# Redesigning a nanobody against a DUF5678 protein

The target was a DUF5678 domain-containing protein from a Flavobacteriales bacterium.

Target sequence: MEKDFEYYLKNKKELKQKFGGSFLIIQNQNILNSLPSFKEAVHYLSSKQGDFLIQEINEEVDSQTTVLSL

Starting nanobody, numbered sequentially: QVQLVETGGGLVQTGGSLRLSCKASGRTSDIFEMGWFRQAPGKERDFVAKILWNIGRATYADSVKGRFTISRDNASNMVYLLMNNLKPEDTAVYYCAAQNPGSLDSYSADDFSYWGQGTQVTVSS

Every structure and binding effect here was a computed prediction, not a measurement.

## Variant 1

There was reason to expect that p.Arg57Gln weakened binding. In CDR2, Arg57 had hydrogen-bonded to the backbone of target Lys18 and Gly20, where a helix runs into a loop. Shorter, uncharged glutamine probably could not match those bonds, and no reliable pose emerged.

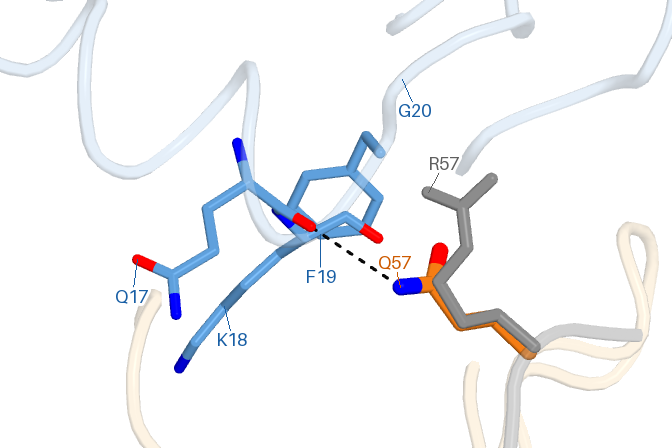
p.Arg57Gln by target Lys18 and Gly20, with the old side chain gray, the new one orange and target residues blue. Dashes in these pictures mark polar contacts in a single prediction; the text goes by what most predictions agree on, which may be fewer bonds.

## Variant 2

The predicted verdict on p.Phe32Arg was an impaired binder, with no dependable pose. CDR1's Phe32 had rested against target Phe19, Ile31 and Asn33. That largely oily patch was plausibly a poor home for a charge.

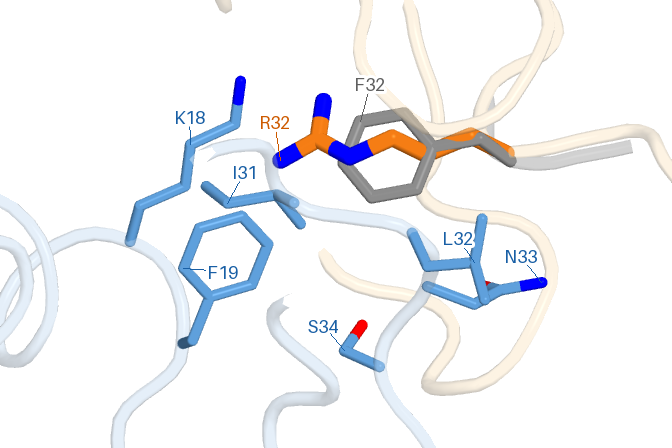
p.Phe32Arg, overlaid on the earlier pose, near target Phe19, Ile31 and Asn33.

## Variant 3

Together, p.Ile31Leu and p.Leu52Gly were predicted to hinder binding. The binder's Ile31 had only grazed target Asn33, whereas Leu52 had lain against target Lys18 and Phe19. Glycine removes that hydrophobic cover, a plausible cost, but the pose was uncertain and neither change was tested alone.

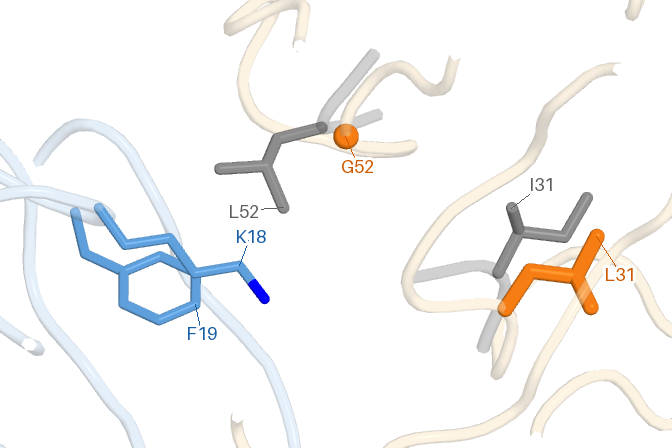
p.Leu52Gly and p.Ile31Leu, with target Lys18 and Phe19.

## Variant 4

Relative to the best design so far, a variant with p.Phe32Asn, p.Asn54Thr, p.Pro101Val and p.Leu104Phe was predicted to bind far worse. The original residues had met target Phe19, Asn33, Leu32 and Leu15, respectively, among others. With all three CDRs altered and no trustworthy pose, no single cause stood out.

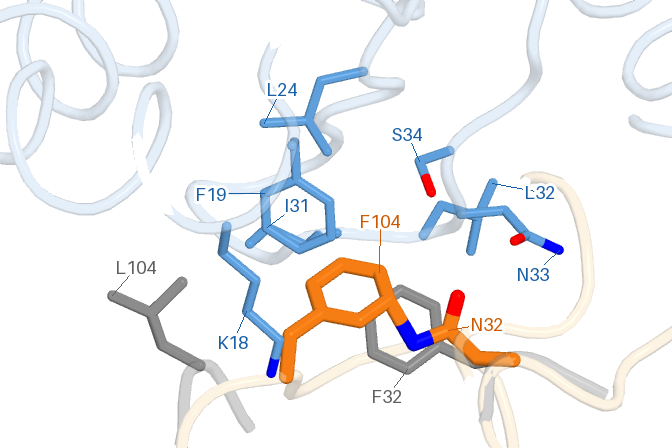
p.Leu104Phe and p.Phe32Asn, overlaid on the earlier pose, near target Lys18, Phe19 and Ile31.

## Variant 5

Combining p.Asp30Tyr with p.Leu52Tyr was expected to weaken binding. The binder's Asp30 had hydrogen-bonded to target Tyr44 and formed a salt bridge with Lys48, which neutral tyrosine cannot do. Extra bulk beside target Phe19 may also have hurt, though the placement was unresolved.

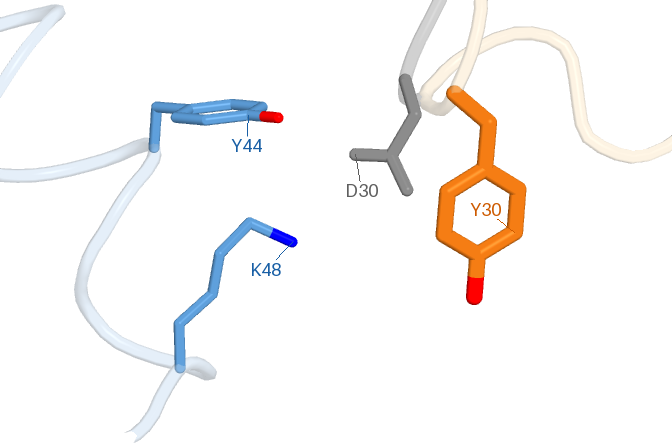
p.Asp30Tyr beside target Tyr44 and Lys48.

## Variant 6

The computed verdict on p.Phe32Val with p.Ile55Val was an improved binder, and both were carried forward. Val32 kept contact with target Phe19, while Val55 only brushed Ser22 and Ser34 to Pro36, where isoleucine had packed.

Elsewhere, the binder lost some packing at Arg57 and Pro101 but gained hydrogen bonds from Ser29's backbone to target Asn33 and from Gln99 to target Lys18. Smaller hydrophobic side chains may have let the loops settle differently.

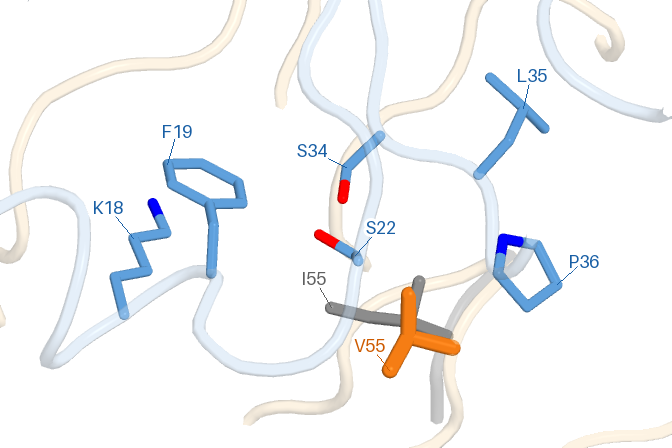
p.Ile55Val beside target Ser22, Ser34, Leu35 and Pro36.

## Variant 7

In the prediction, p.Pro101Glu severely hindered binding and left no credible pose. This CDR3 proline had scarcely reached target Ile31, so lost contact explained little. Perhaps its rigidity shaped the loop, or glutamate's charge suited the hydrophobic strand poorly.

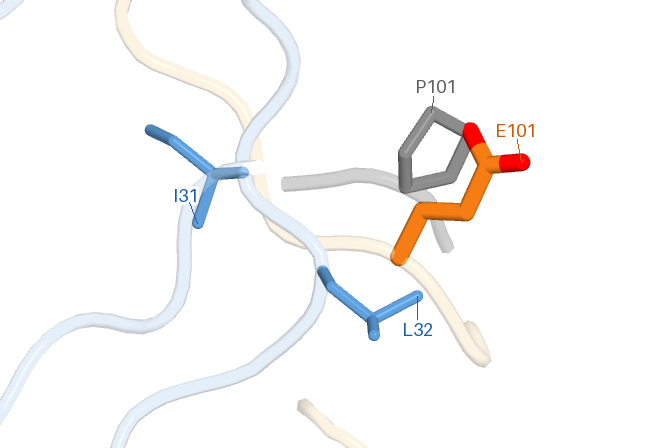
p.Pro101Glu near target Ile31 and Leu32.

## Variant 8

With p.Asn54Tyr, modelled binding stayed about the same, and the change was not kept. Tyrosine gave up asparagine's hydrogen bond to target Asn33 but lay against Asn33, Leu35 and Tyr44. Binder Val55 gained packing, Leu52 lost some, and Ile31 replaced Ser29 in bonding to target Asn33. The trades apparently cancelled out.

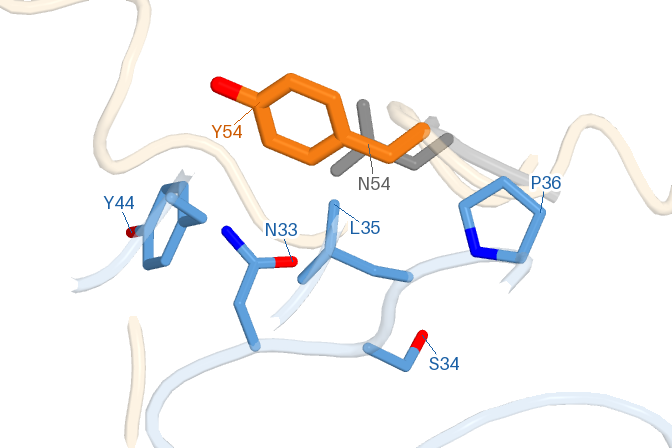
p.Asn54Tyr among target Asn33, Leu35 and Tyr44.

## Variant 9

There was reason to expect much weaker binding from p.Ser29Asn with p.Ser103Trp. The serines had made backbone hydrogen bonds to target Asn33 and Lys18, respectively. Such bonds depend on loop position, which bulky tryptophan might have disturbed, but no firm pose was available to confirm it.

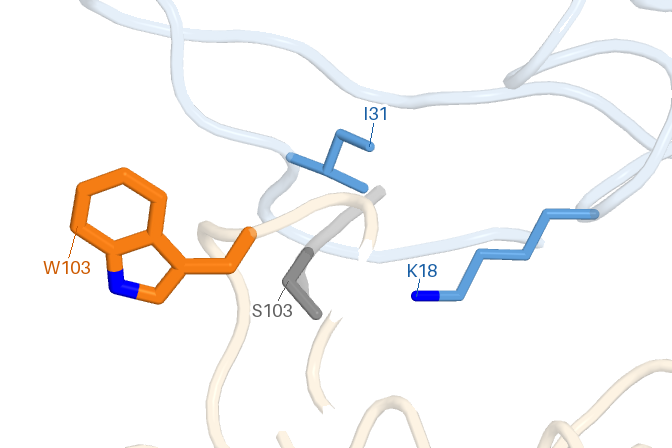
p.Ser103Trp near target Lys18 and Ile31.

## Variant 10

The predicted verdict on p.Asp30Ile, p.Ile31Leu, p.Val55Leu and p.Gly102Arg was a greatly impaired binder, lacking a settled pose. It lost the carboxylate that had paired with target Lys48. It also added a large side chain where the binder's Gly102 had bonded backbone to backbone with target Ile31. Either could have mattered.

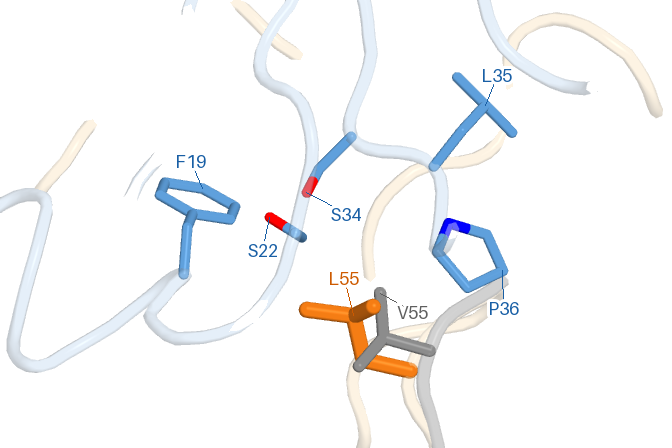
p.Val55Leu beside target Ser22, Ser34 and Leu35.

## Variant 11

As a set, p.Ser29Tyr, p.Lys50Gln, p.Asn54Leu and p.Leu104Ile were predicted to help binding, and all were carried forward. Tyr29 and Leu54 both leaned on target Tyr44, replacing hydrogen bonds to Asn33. Gln50 removed a positive charge near target Lys18, and Ile104 touched target Tyr7 instead of Leu15.

The binder's Val55 also packed more closely, though Gln99 lost its hydrogen bond. Better burial and less repulsion were plausible benefits, but no one change could claim the credit.

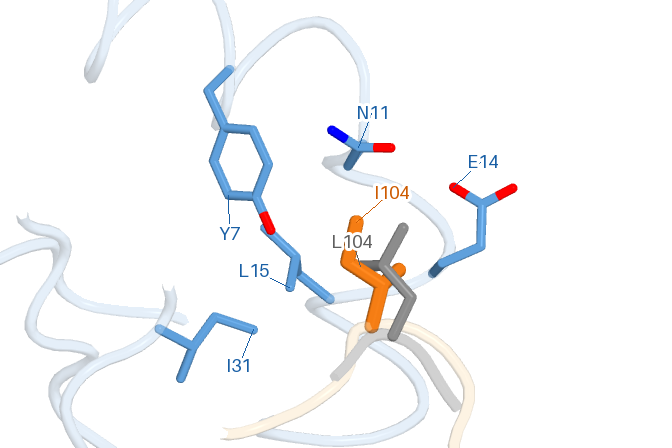
p.Leu104Ile beside target Tyr7, Asn11, Glu14 and Leu15.

## Variant 12

Against the new best design so far, p.Tyr29Met, p.Gln50Trp, p.Leu52Trp and p.Arg57Thr together were predicted to bind far worse, with no convincing pose. Arg57 had by now bonded to the backbone of target Gln17, Lys18 and Gly20, probably beyond threonine's reach. Two tryptophans may also have crowded target Lys18.

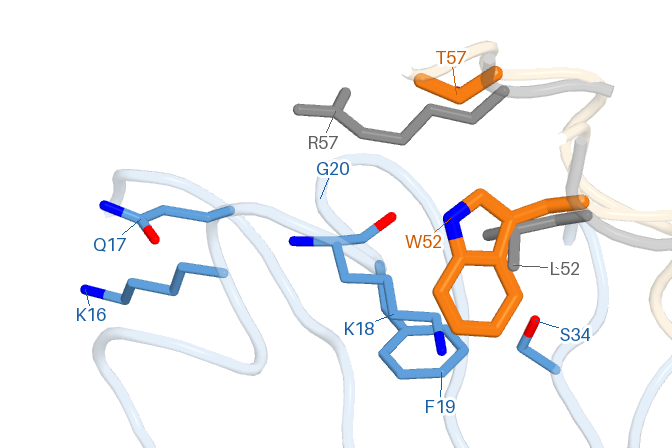
p.Leu52Trp and p.Arg57Thr, overlaid on the earlier pose, near target Gln17 to Gly20.

## Variant 13

Much weaker binding was expected from p.Tyr29Thr, p.Leu52Arg, p.Val55Asn and p.Gly102Lys. Three side chains that had packed against target Tyr44, Phe19 and Leu35 became smaller or more polar, and Arg52 potentially brought a like charge toward target Lys18. Without a reliable pose, these remained possibilities.

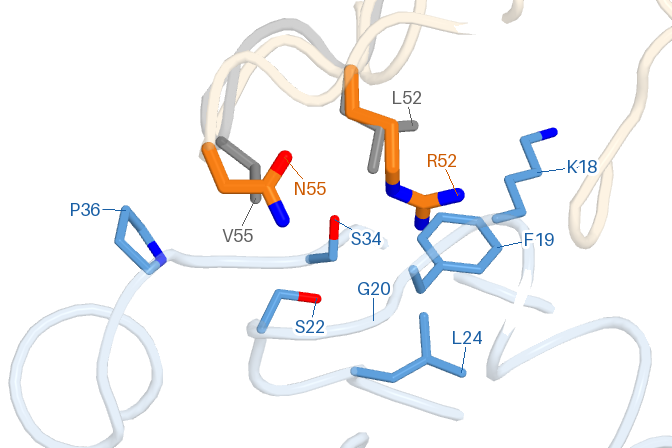
p.Val55Asn and p.Leu52Arg, overlaid on the earlier pose, near target Lys18, Phe19 and Ser34.

## Variant 14

The computed verdict on p.Ser103Arg was an impaired binder. The position's backbone hydrogen bond moved from target Lys18 to Asn30. Binder Leu52 lost contact with Lys18, though Val32 and Ile104 gained packing. The long, positive side chain may have shifted CDR3 unfavorably.

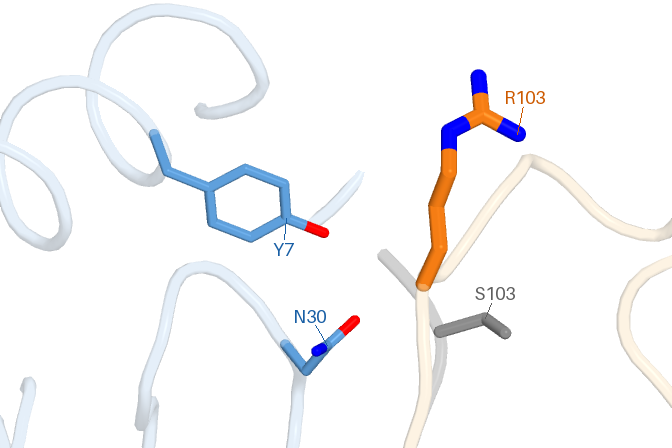
p.Ser103Arg near target Tyr7 and Asn30, with the old binder overlaid on the new pose.

## Variant 15

Pairing p.Gln50Glu with p.Leu54Ile was predicted to hinder binding badly, leaving the pose uncertain. Gln50 had only skimmed target Lys18, and Leu54 had rested on target Leu35 and Tyr44. An acid near lysine and a leucine isomer both looked reasonable, so the contacts did not explain this result.

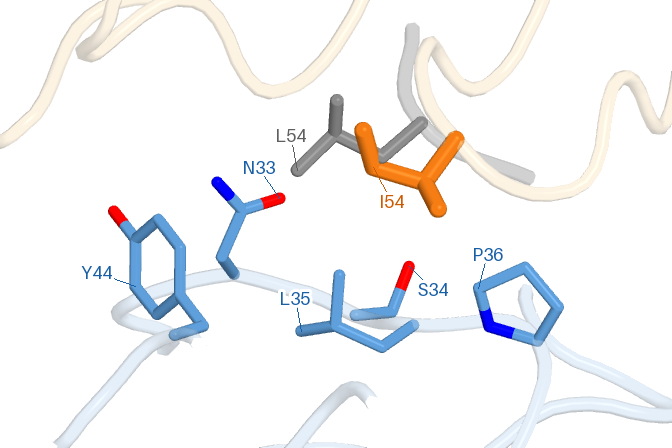
p.Leu54Ile, overlaid on the earlier pose, near target Leu35 and Tyr44.

## Variant 16

Relative to the best design so far, p.Val55Tyr was predicted to bind worse. Tyrosine hydrogen-bonded to the backbone of target Gly20 and Gly21, but gave up valine's packing against Ser34 and Leu35. Binder Arg57 also lost its bond to target Lys18. The new contacts apparently did not repay those losses.

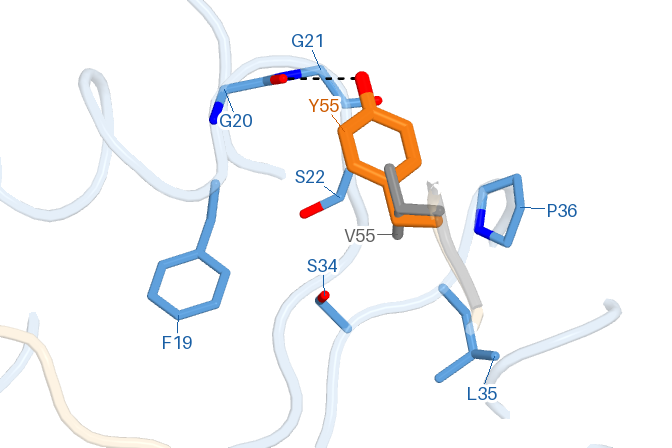
p.Val55Tyr among target Gly20, Gly21, Ser22 and Pro36.

## Variant 17

There was reason to expect that p.Arg57Asp with p.Gly102Tyr greatly weakened binding, and no clear pose emerged. Aspartate cannot donate hydrogen bonds to the target's backbone carbonyls as arginine can. Tyrosine may also have obstructed the backbone pairing with target Ile31.

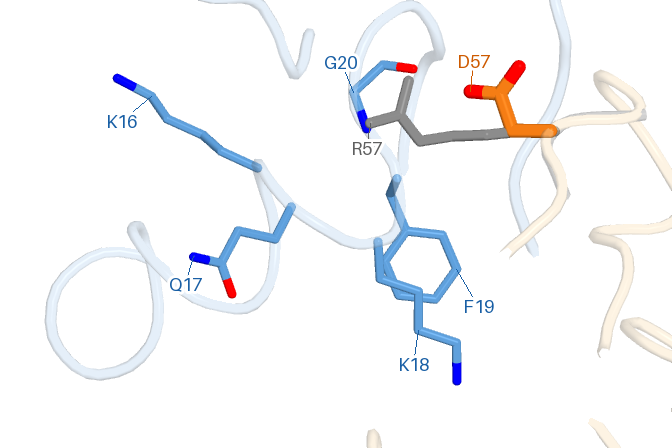
p.Arg57Asp, overlaid on the earlier pose, near target Gln17, Lys18 and Gly20.

## Variant 18

The predicted verdict on p.Leu54Tyr was a greatly improved binder, and the change was kept. The ring retained leucine's contacts with target Leu35 and Tyr44 and added Asn33, while binder Tyr29 gained a hydrogen bond to Tyr44's backbone.

Tyr54 had been neutral against asparagine in variant 8. Its value therefore seemed to depend on context, possibly on having Tyr29 alongside it.

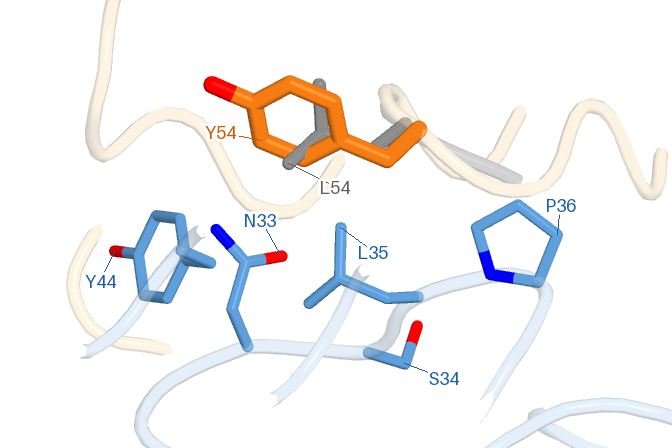
p.Leu54Tyr among target Asn33, Leu35 and Tyr44.

## What this target wants

Variant 18 was the best overall, with a confidently modelled interface and far better predicted binding than the start. It carried p.Ser29Tyr, p.Phe32Val, p.Lys50Gln, p.Asn54Tyr, p.Ile55Val and p.Leu104Ile.

Final sequence: QVQLVETGGGLVQTGGSLRLSCKASGRTYDIVEMGWFRQAPGKERDFVAQILWYVGRATYADSVKGRFTISRDNASNMVYLLMNNLKPEDTAVYYCAAQNPGSIDSYSADDFSYWGQGTQVTVSS

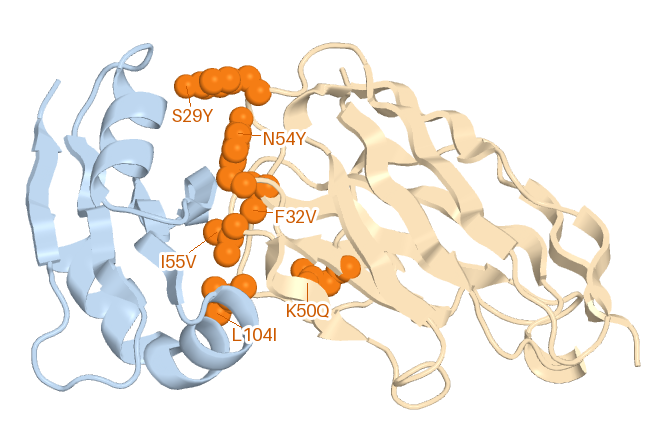
The final complex, with the target pale blue, the binder pale orange and changed side chains as orange spheres.

The predictions favored binder tyrosines at 29 and 54 around target Tyr44, with Asp30 bonding to Tyr44 and Lys48. Around target Lys18, they favored Arg57 for backbone hydrogen bonds, Leu52 for hydrophobic cover, Glu33 for a salt bridge and neutral Gln50. Compact hydrophobic residues suited binder positions 32, 55 and 104, while Pro101, Gly102 and Ser103 were best left alone, the last two supplying backbone hydrogen bonds.

Several of these preferences rested on combined changes. The clearest things to avoid, each predicted to hurt on its own, were glutamine at 57, arginine at 32 or 103, glutamate at 101 and tyrosine at 55.